The target is the iron donor protein CyaY from Tubulinosematidae.

Target sequence: MEKCNFNDSIKETLIKLYEKLFKSPFTSDIDLNNNVLTWKVANIGDYVFNKQSPTKQLWISSPISGPIKFDFVDCKFYNKKSDLFFKKYIRNELSSIKLRHNEK

Starting minibinder sequence: GELSRSERLDEILALQRIFRRGFKRVEEIYAGELDDEELAELKRFYRRFYPVALELVQSGGISAEEAYEAVERKAREMARRILRRRRRRQ

The predicted pose of the binder on its target:
């Protein structure tokens, strides 16, 4: 049985996020260091994804949608205020970025 | 076995930093010679190369140090190929 704990889950989440965003054509720069992922999106601005150990949270600053926090619930990262899982949040942000980059 | 999940994740984090550093060095060297489209092409090449390098280190086929050198060398080769292609078309 694999252990589901915050420290491993956040590391894995950020590693997978890094690999996904690194491949994105919208990325001008990306760095993952000491549980902080910084992502510069061409012509839009900077994201910061930050581990918050005391509260077992994932904190995000988005240049598009502003700050949001995700709680670690049942092996997933979830924001109860918006009823939003982290994976859906990322899909929404990427869709918004794509729309802004496809302006006519 | 010997490596816990946490230790495997730390290894991947370390490799990501190493590979990023090798590629970034080449970006910096060629920044004045490649235009934005050519830089994007270099990034697309690196995107395809990166998973292969990661797999080889994880499988024990090369060391992390060898992978750093390979990332830098392959990126440099691609940058030179882009420049040669442009010159032939002009």
């Amino acid at each position: 049985m694999e252990k589901c704990n915050f420290n491993d889950s956040i590391k894995e989440t950020l590693i997978k996020l890094y690999e996904k965003l690194f491949k994105s054509p919208f990325t001008s720069d990306i760095d993952l260091n000491n549980n902080v992922l910084t992502w510069k999106v061409a012509n839009i601005g900077d994201y910061v994804f930050n581990k918050q150990s005391p509260t077992k949270q994932l904190w995000i600053s988005s240049p598009i949608s502003g700050p949001i926090k995700f709680d670690f619930v049942d092996c997933k990262f979830y924001n109860k205020k918006s009823d939003l899982f982290f994976k859906k949040y990322i899909r929404n942000e990427l869709s918004s970025i794509k729309l802004r980059h496809n302006e006519k | 076995g010997e490596l816990s999940r946490s230790e495997r994740l730390d290894e991947i984090l370390a490799l990501q930093r190493i590979f990023r550093r090798g590629f970034k060095r080449v970006e910096e060297i060629y920044a004045g010679e490649l235009d934005d489209e050519e830089l994007a092409e270099l990034k697309r090449f690196y995107r395809r190369f990166y998973p292969v390098a990661l797999e080889l280190v994880q499988s024990g086929g090369i060391s992390a140090e060898e992978a750093y050198e390979a990332v830098e060398r392959k990126a440099r080769e691609m940058a030179r190929r882009i420049l040669r292609r442009r010159r032939r078309r002009q």

All structures and binding changes described here are computed predictions rather than measurements.

The first trial combines R5→P in binder helix 1 with R47→N in helix 2. The variant is predicted to be less able to bind the target. Both substitutions remove a positive charge, and proline also restricts the backbone. Neither design is placed reliably on the target, so contacts cannot explain the result. The starting design remains the template, the best design so far, on which each trial builds.

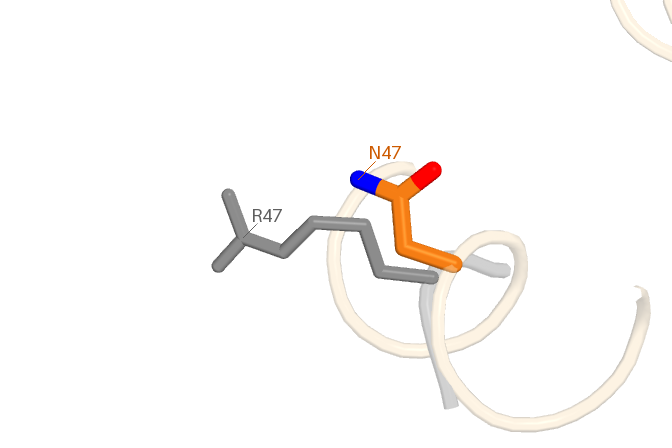
R47→N, with no target residue near enough to draw; close-ups show the old side chain in gray, the new one in orange and target residues in blue. These views use one predicted model apiece and draw its polar contacts as dashes; the text goes by what most predictions agree on, which may be fewer bonds.

Trial 2 makes L9→I in helix 1, a predicted loss for binding. Isoleucine matches leucine in size but branches closer to the backbone, which generally suits a helix less well. Without a dependable binding arrangement, that is only a possible cause. The template keeps L9.

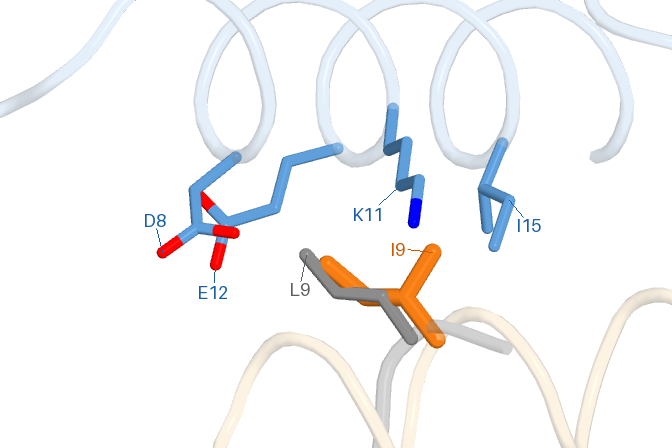
L9→I with target residues D8, K11, E12 and I15.

For trial 3, R20→L in helix 1, the computed binding outlook is negative. A long, charged side chain becomes a shorter hydrophobic one, and the binder's position on the target stays uncertain. The substitution is dropped.

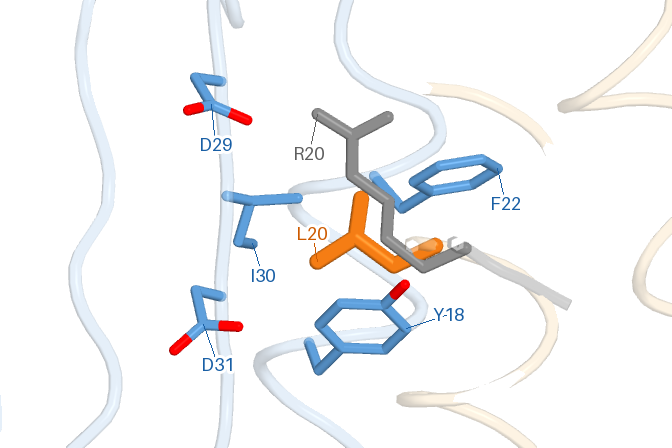
R20→L with target residues Y18, F22, D29, I30 and D31.

Trial 4, R5→G, is expected to destabilize the complex. Glycine may loosen the start of helix 1, although there are no trustworthy contacts to compare. The template is unchanged.

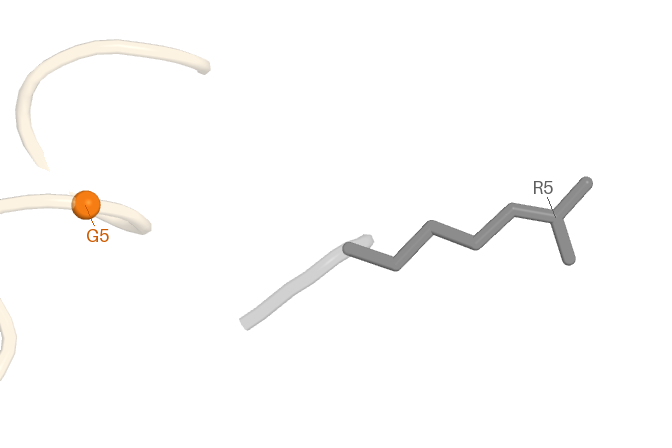
R5→G, with no target residue within drawing distance.

With R47→L in trial 5, the binder is modelled as holding the target less firmly. Leucine favors helices, but exchanging charge for hydrophobic surface here brings no well-defined interface. R47 stays.

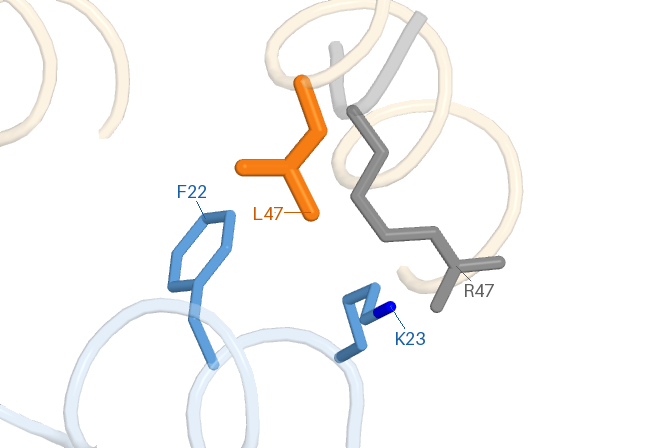
R47→L with target residues F22 and K23.

Once L9→A and R47→Q are made in trial 6, the binder is predicted to bind more loosely. One trims a hydrophobic side chain and the other leaves a neutral amide in place of a charge. Their effects cannot be separated, the complex remains ill defined, and neither is kept.

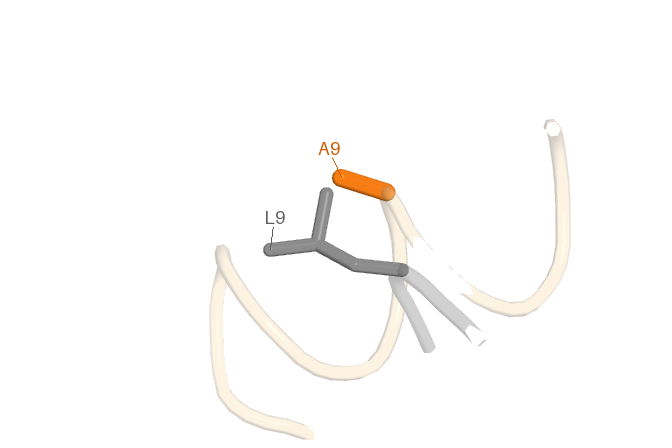
L9→A, with no target residue close enough to show.

The R20→V variant of trial 7 is expected to be less able to bind the target. Valine, like leucine before it, removes the charge from this helix 1 position without settling where the binder sits. It is discarded.

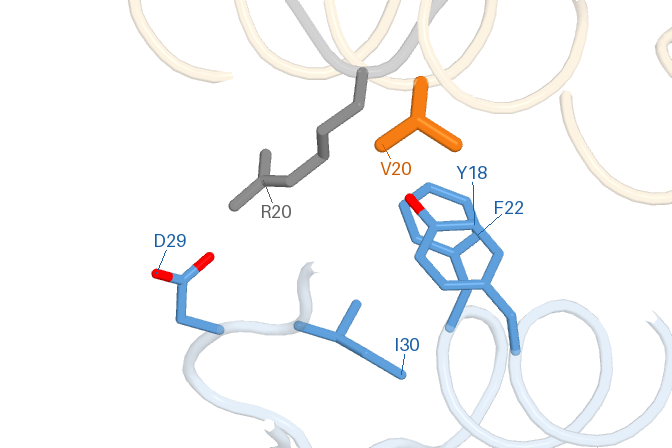
R20→V with target residues Y18, F22, D29 and I30.

In trial 8, R47→I is a computed loss for binding. It puts a branched hydrophobic residue into helix 2, but the placement is again too uncertain to reveal a cause. The starting design is still the template.

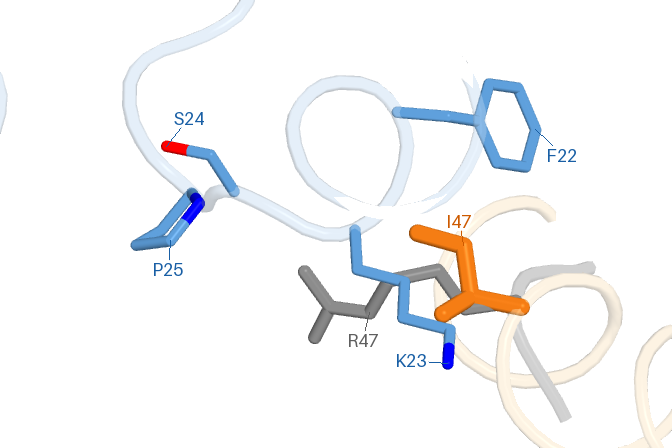
R47→I with target residues F22, K23, S24 and P25.

For trial 9, Q16→I in helix 1, the predicted binding outlook is strongly positive. Where the glutamine design has no settled position, the variant sits in a defined way, with I16 against target Y18 and L32. These residues come from a helix and a strand and together offer a hydrophobic surface. Isoleucine probably anchors the binder by covering that surface, which a polar amide is poorly suited to do. This variant becomes the template.

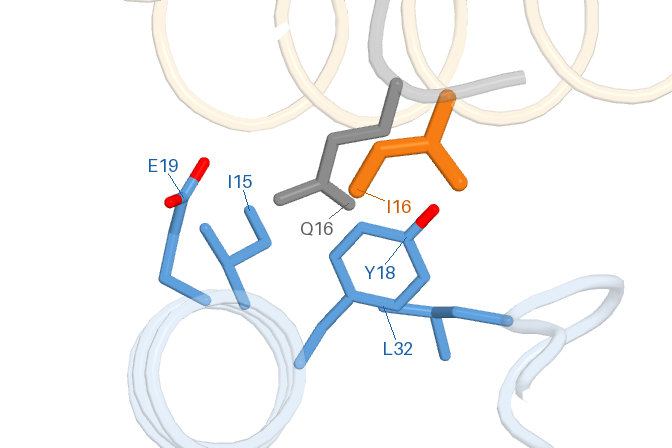
Q16→I with target residues I15, Y18, E19 and L32.

Trial 10, L9→G, is predicted to destabilize the complex severely. In the template, L9 lies along the target helix against D8, K11, E12 and I15; even charged residues offer carbon atoms for such packing. With glycine, the defined binding arrangement disappears. Lost packing and a more flexible helix are both plausible causes, and L9 is retained.

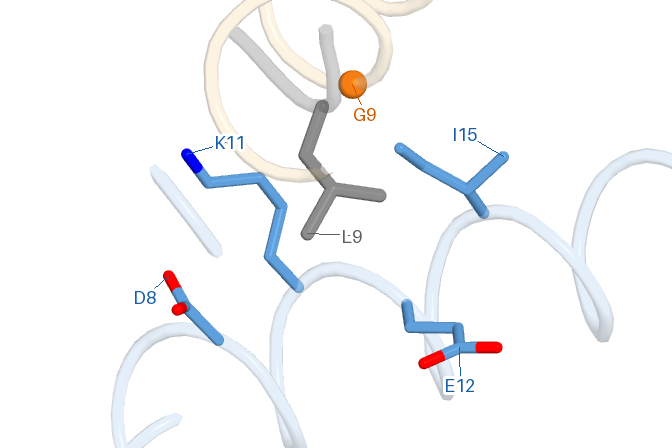
L9→G with target residues D8, K11, E12 and I15.

With I12→V and R20→E, both in helix 1, the binder of trial 11 is expected to hold the target less firmly. V12 preserves the contact that I12 makes with target I15, and binder I16 now reaches that residue too. The chemistry changes more at position 20, where arginine forms salt bridges with target D29 and D31. Glutamate still touches D31, and it packs against and hydrogen-bonds to target Y18, but it brings a negative charge close to D29. Turning attraction into repulsion probably explains the loss, although the trial does not isolate it. Neither substitution is carried forward.

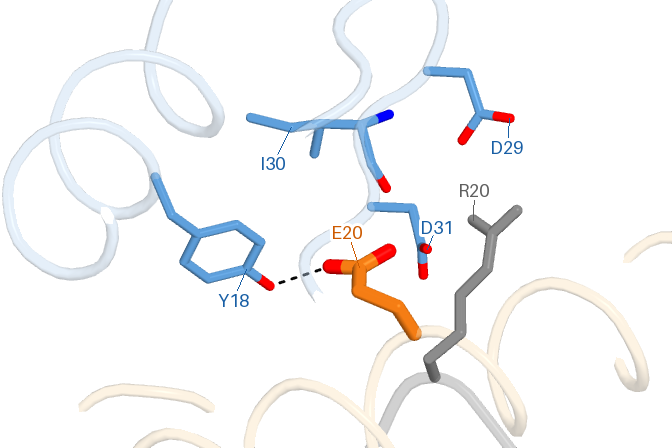
R20→E with target residues Y18, D29, I30 and D31.

Once Y50→R is introduced into helix 2 in trial 12, the binder is predicted to bind more tightly. The tyrosine rests against target E19 and hydrogen-bonds to it, whereas arginine forms a salt bridge with E19 and lies against target F22. A charged tip on a long carbon chain seems well matched to these acidic and aromatic neighbors. Elsewhere, binder I16 gains contact with target I15, while binder R5 loses its salt bridge to target D8. Y50→R joins Q16→I in the template.

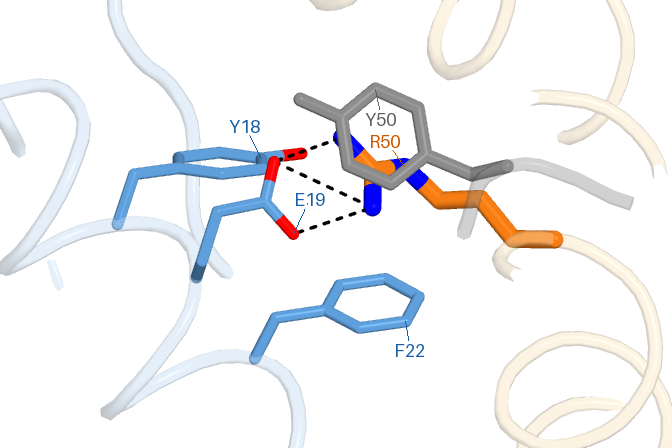
Y50→R with target residues Y18, E19 and F22.

The R47→S variant of trial 13 is modelled as less able to bind the target. Arginine leans on target F22, while the short serine only grazes F22 and neighboring K23. Binder K43 gains a hydrogen bond to the backbone of target T27, apparently too little to compensate. The template keeps R47.

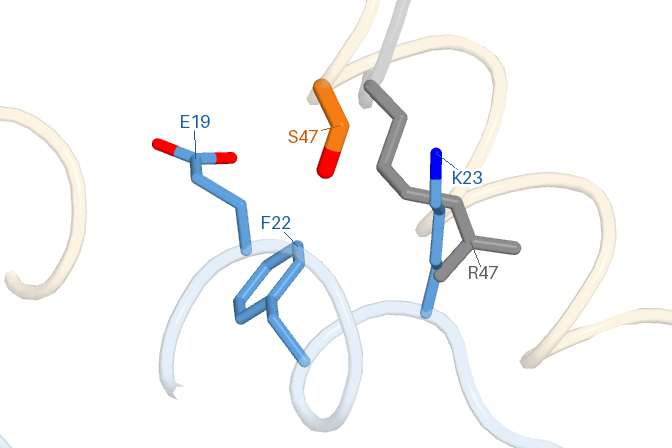
R47→S with target residues E19, F22 and K23.

Trial 14 pairs D10→Q with I16→A in helix 1, a large predicted loss for binding. In the template, D10 forms a salt bridge with target K11, and I16 fits against target I15, Y18 and L32. The variant gives up both the charge and the hydrophobic bulk, and it can no longer be placed reliably. Trial 9 makes position 16 a likely cause, but D10→Q may contribute. Both are rejected.

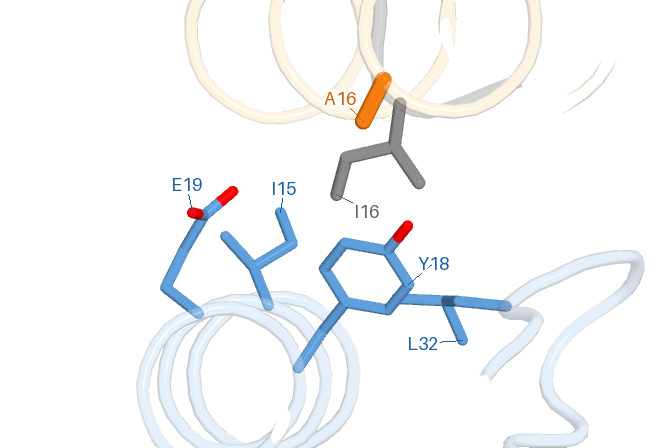
I16→A with target residues I15, Y18, E19 and L32.

For R5→Q with R47→M in trial 15, the computed binding outlook is strongly negative. Binder R5 makes a salt bridge with target E12, packs against target D8 and has a backbone hydrogen bond with target E2. Glutamine merely brushes target K3, D8 and E12. Methionine preserves the contact of position 47 with target F22, which points to position 5 as the larger cost, though the loss of charge at 47 could also matter. The template stands.

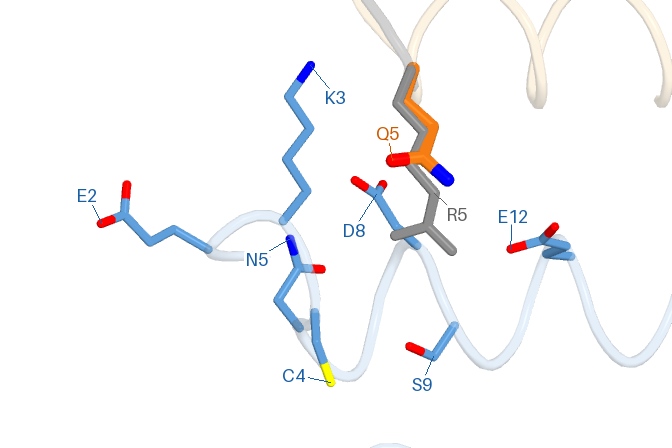
R5→Q with target residues including E2, K3, D8 and E12.

Trial 16 combines L13→V in helix 1 with A75→G in helix 3, and the pair is predicted to stabilize the complex. L13 touches target K11, I15 and L32, while the smaller valine keeps only I15. Binder R17 gains a salt bridge with target D31 and a hydrogen bond to the backbone of target L32, and binder F23 meets target F22. In exchange, binder S6 loses its hydrogen bond to target D8, and binder Y46 leaves target F22. Valine may let helix 1 settle differently against the target strand. Position 75 has no consistent target contact before or after, but it could act through the binder's fold, so neither substitution can take sole credit. Both are kept.

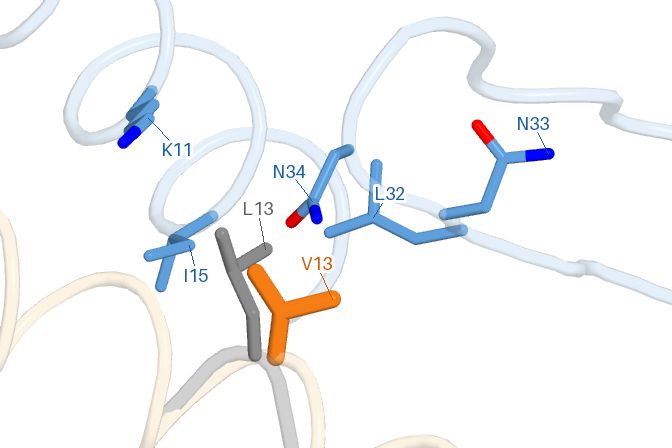
L13→V with target residues K11, I15, L32, N33 and N34.

The best design overall carries L13→V, Q16→I, Y50→R and A75→G. Its interface is modelled with confidence, and it is predicted to bind far better than the starting design.

Final sequence: GELSRSERLDEIVALIRIFRRGFKRVEEIYAGELDDEELAELKRFYRRFRPVALELVQSGGISAEEAYEAVERKGREMARRILRRRRRRQ

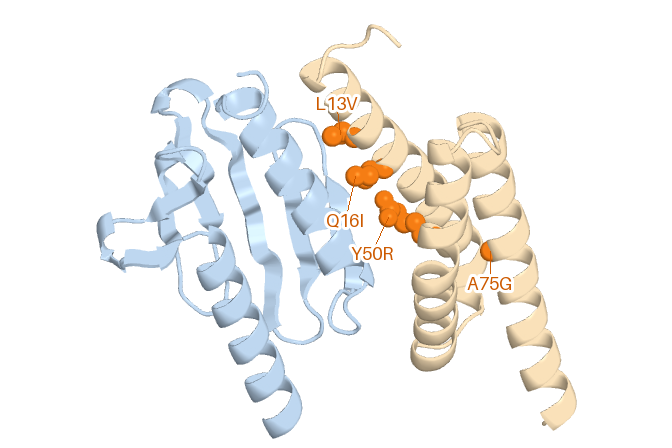
The whole final complex, with the target in pale blue, the binder in pale orange and side chains that differ from the start as orange spheres.

For this target, the predictions favor a hydrophobic stripe along binder helix 1. Its clearest requirement is a substantial nonpolar side chain at position 16, where isoleucine covers target I15, Y18 and L32. Binder L9, I12 and V13 also gather around target I15, and binder F23 extends the stripe to target F22. Greater bulk is not always favored, since the best design has the smaller residue at 13.

Around the stripe, the predictions favor complementary charges. Binder R17, R20 and K24 face the acidic target strand bearing D29 and D31, binder R5 pairs with target E12, and binder D10 pairs with target K11. On helix 2, arginine is preferred at 50, where it reaches target E19 and F22, and at 47, where it lies against target F22, K23 and P25. The changes to avoid, by the same predictions, are glutamine at 16, glycine at 9 and serine at 47. Paired substitutions also argue, less conclusively, against alanine at 16, a negative charge at 20 and removing the arginine at 5.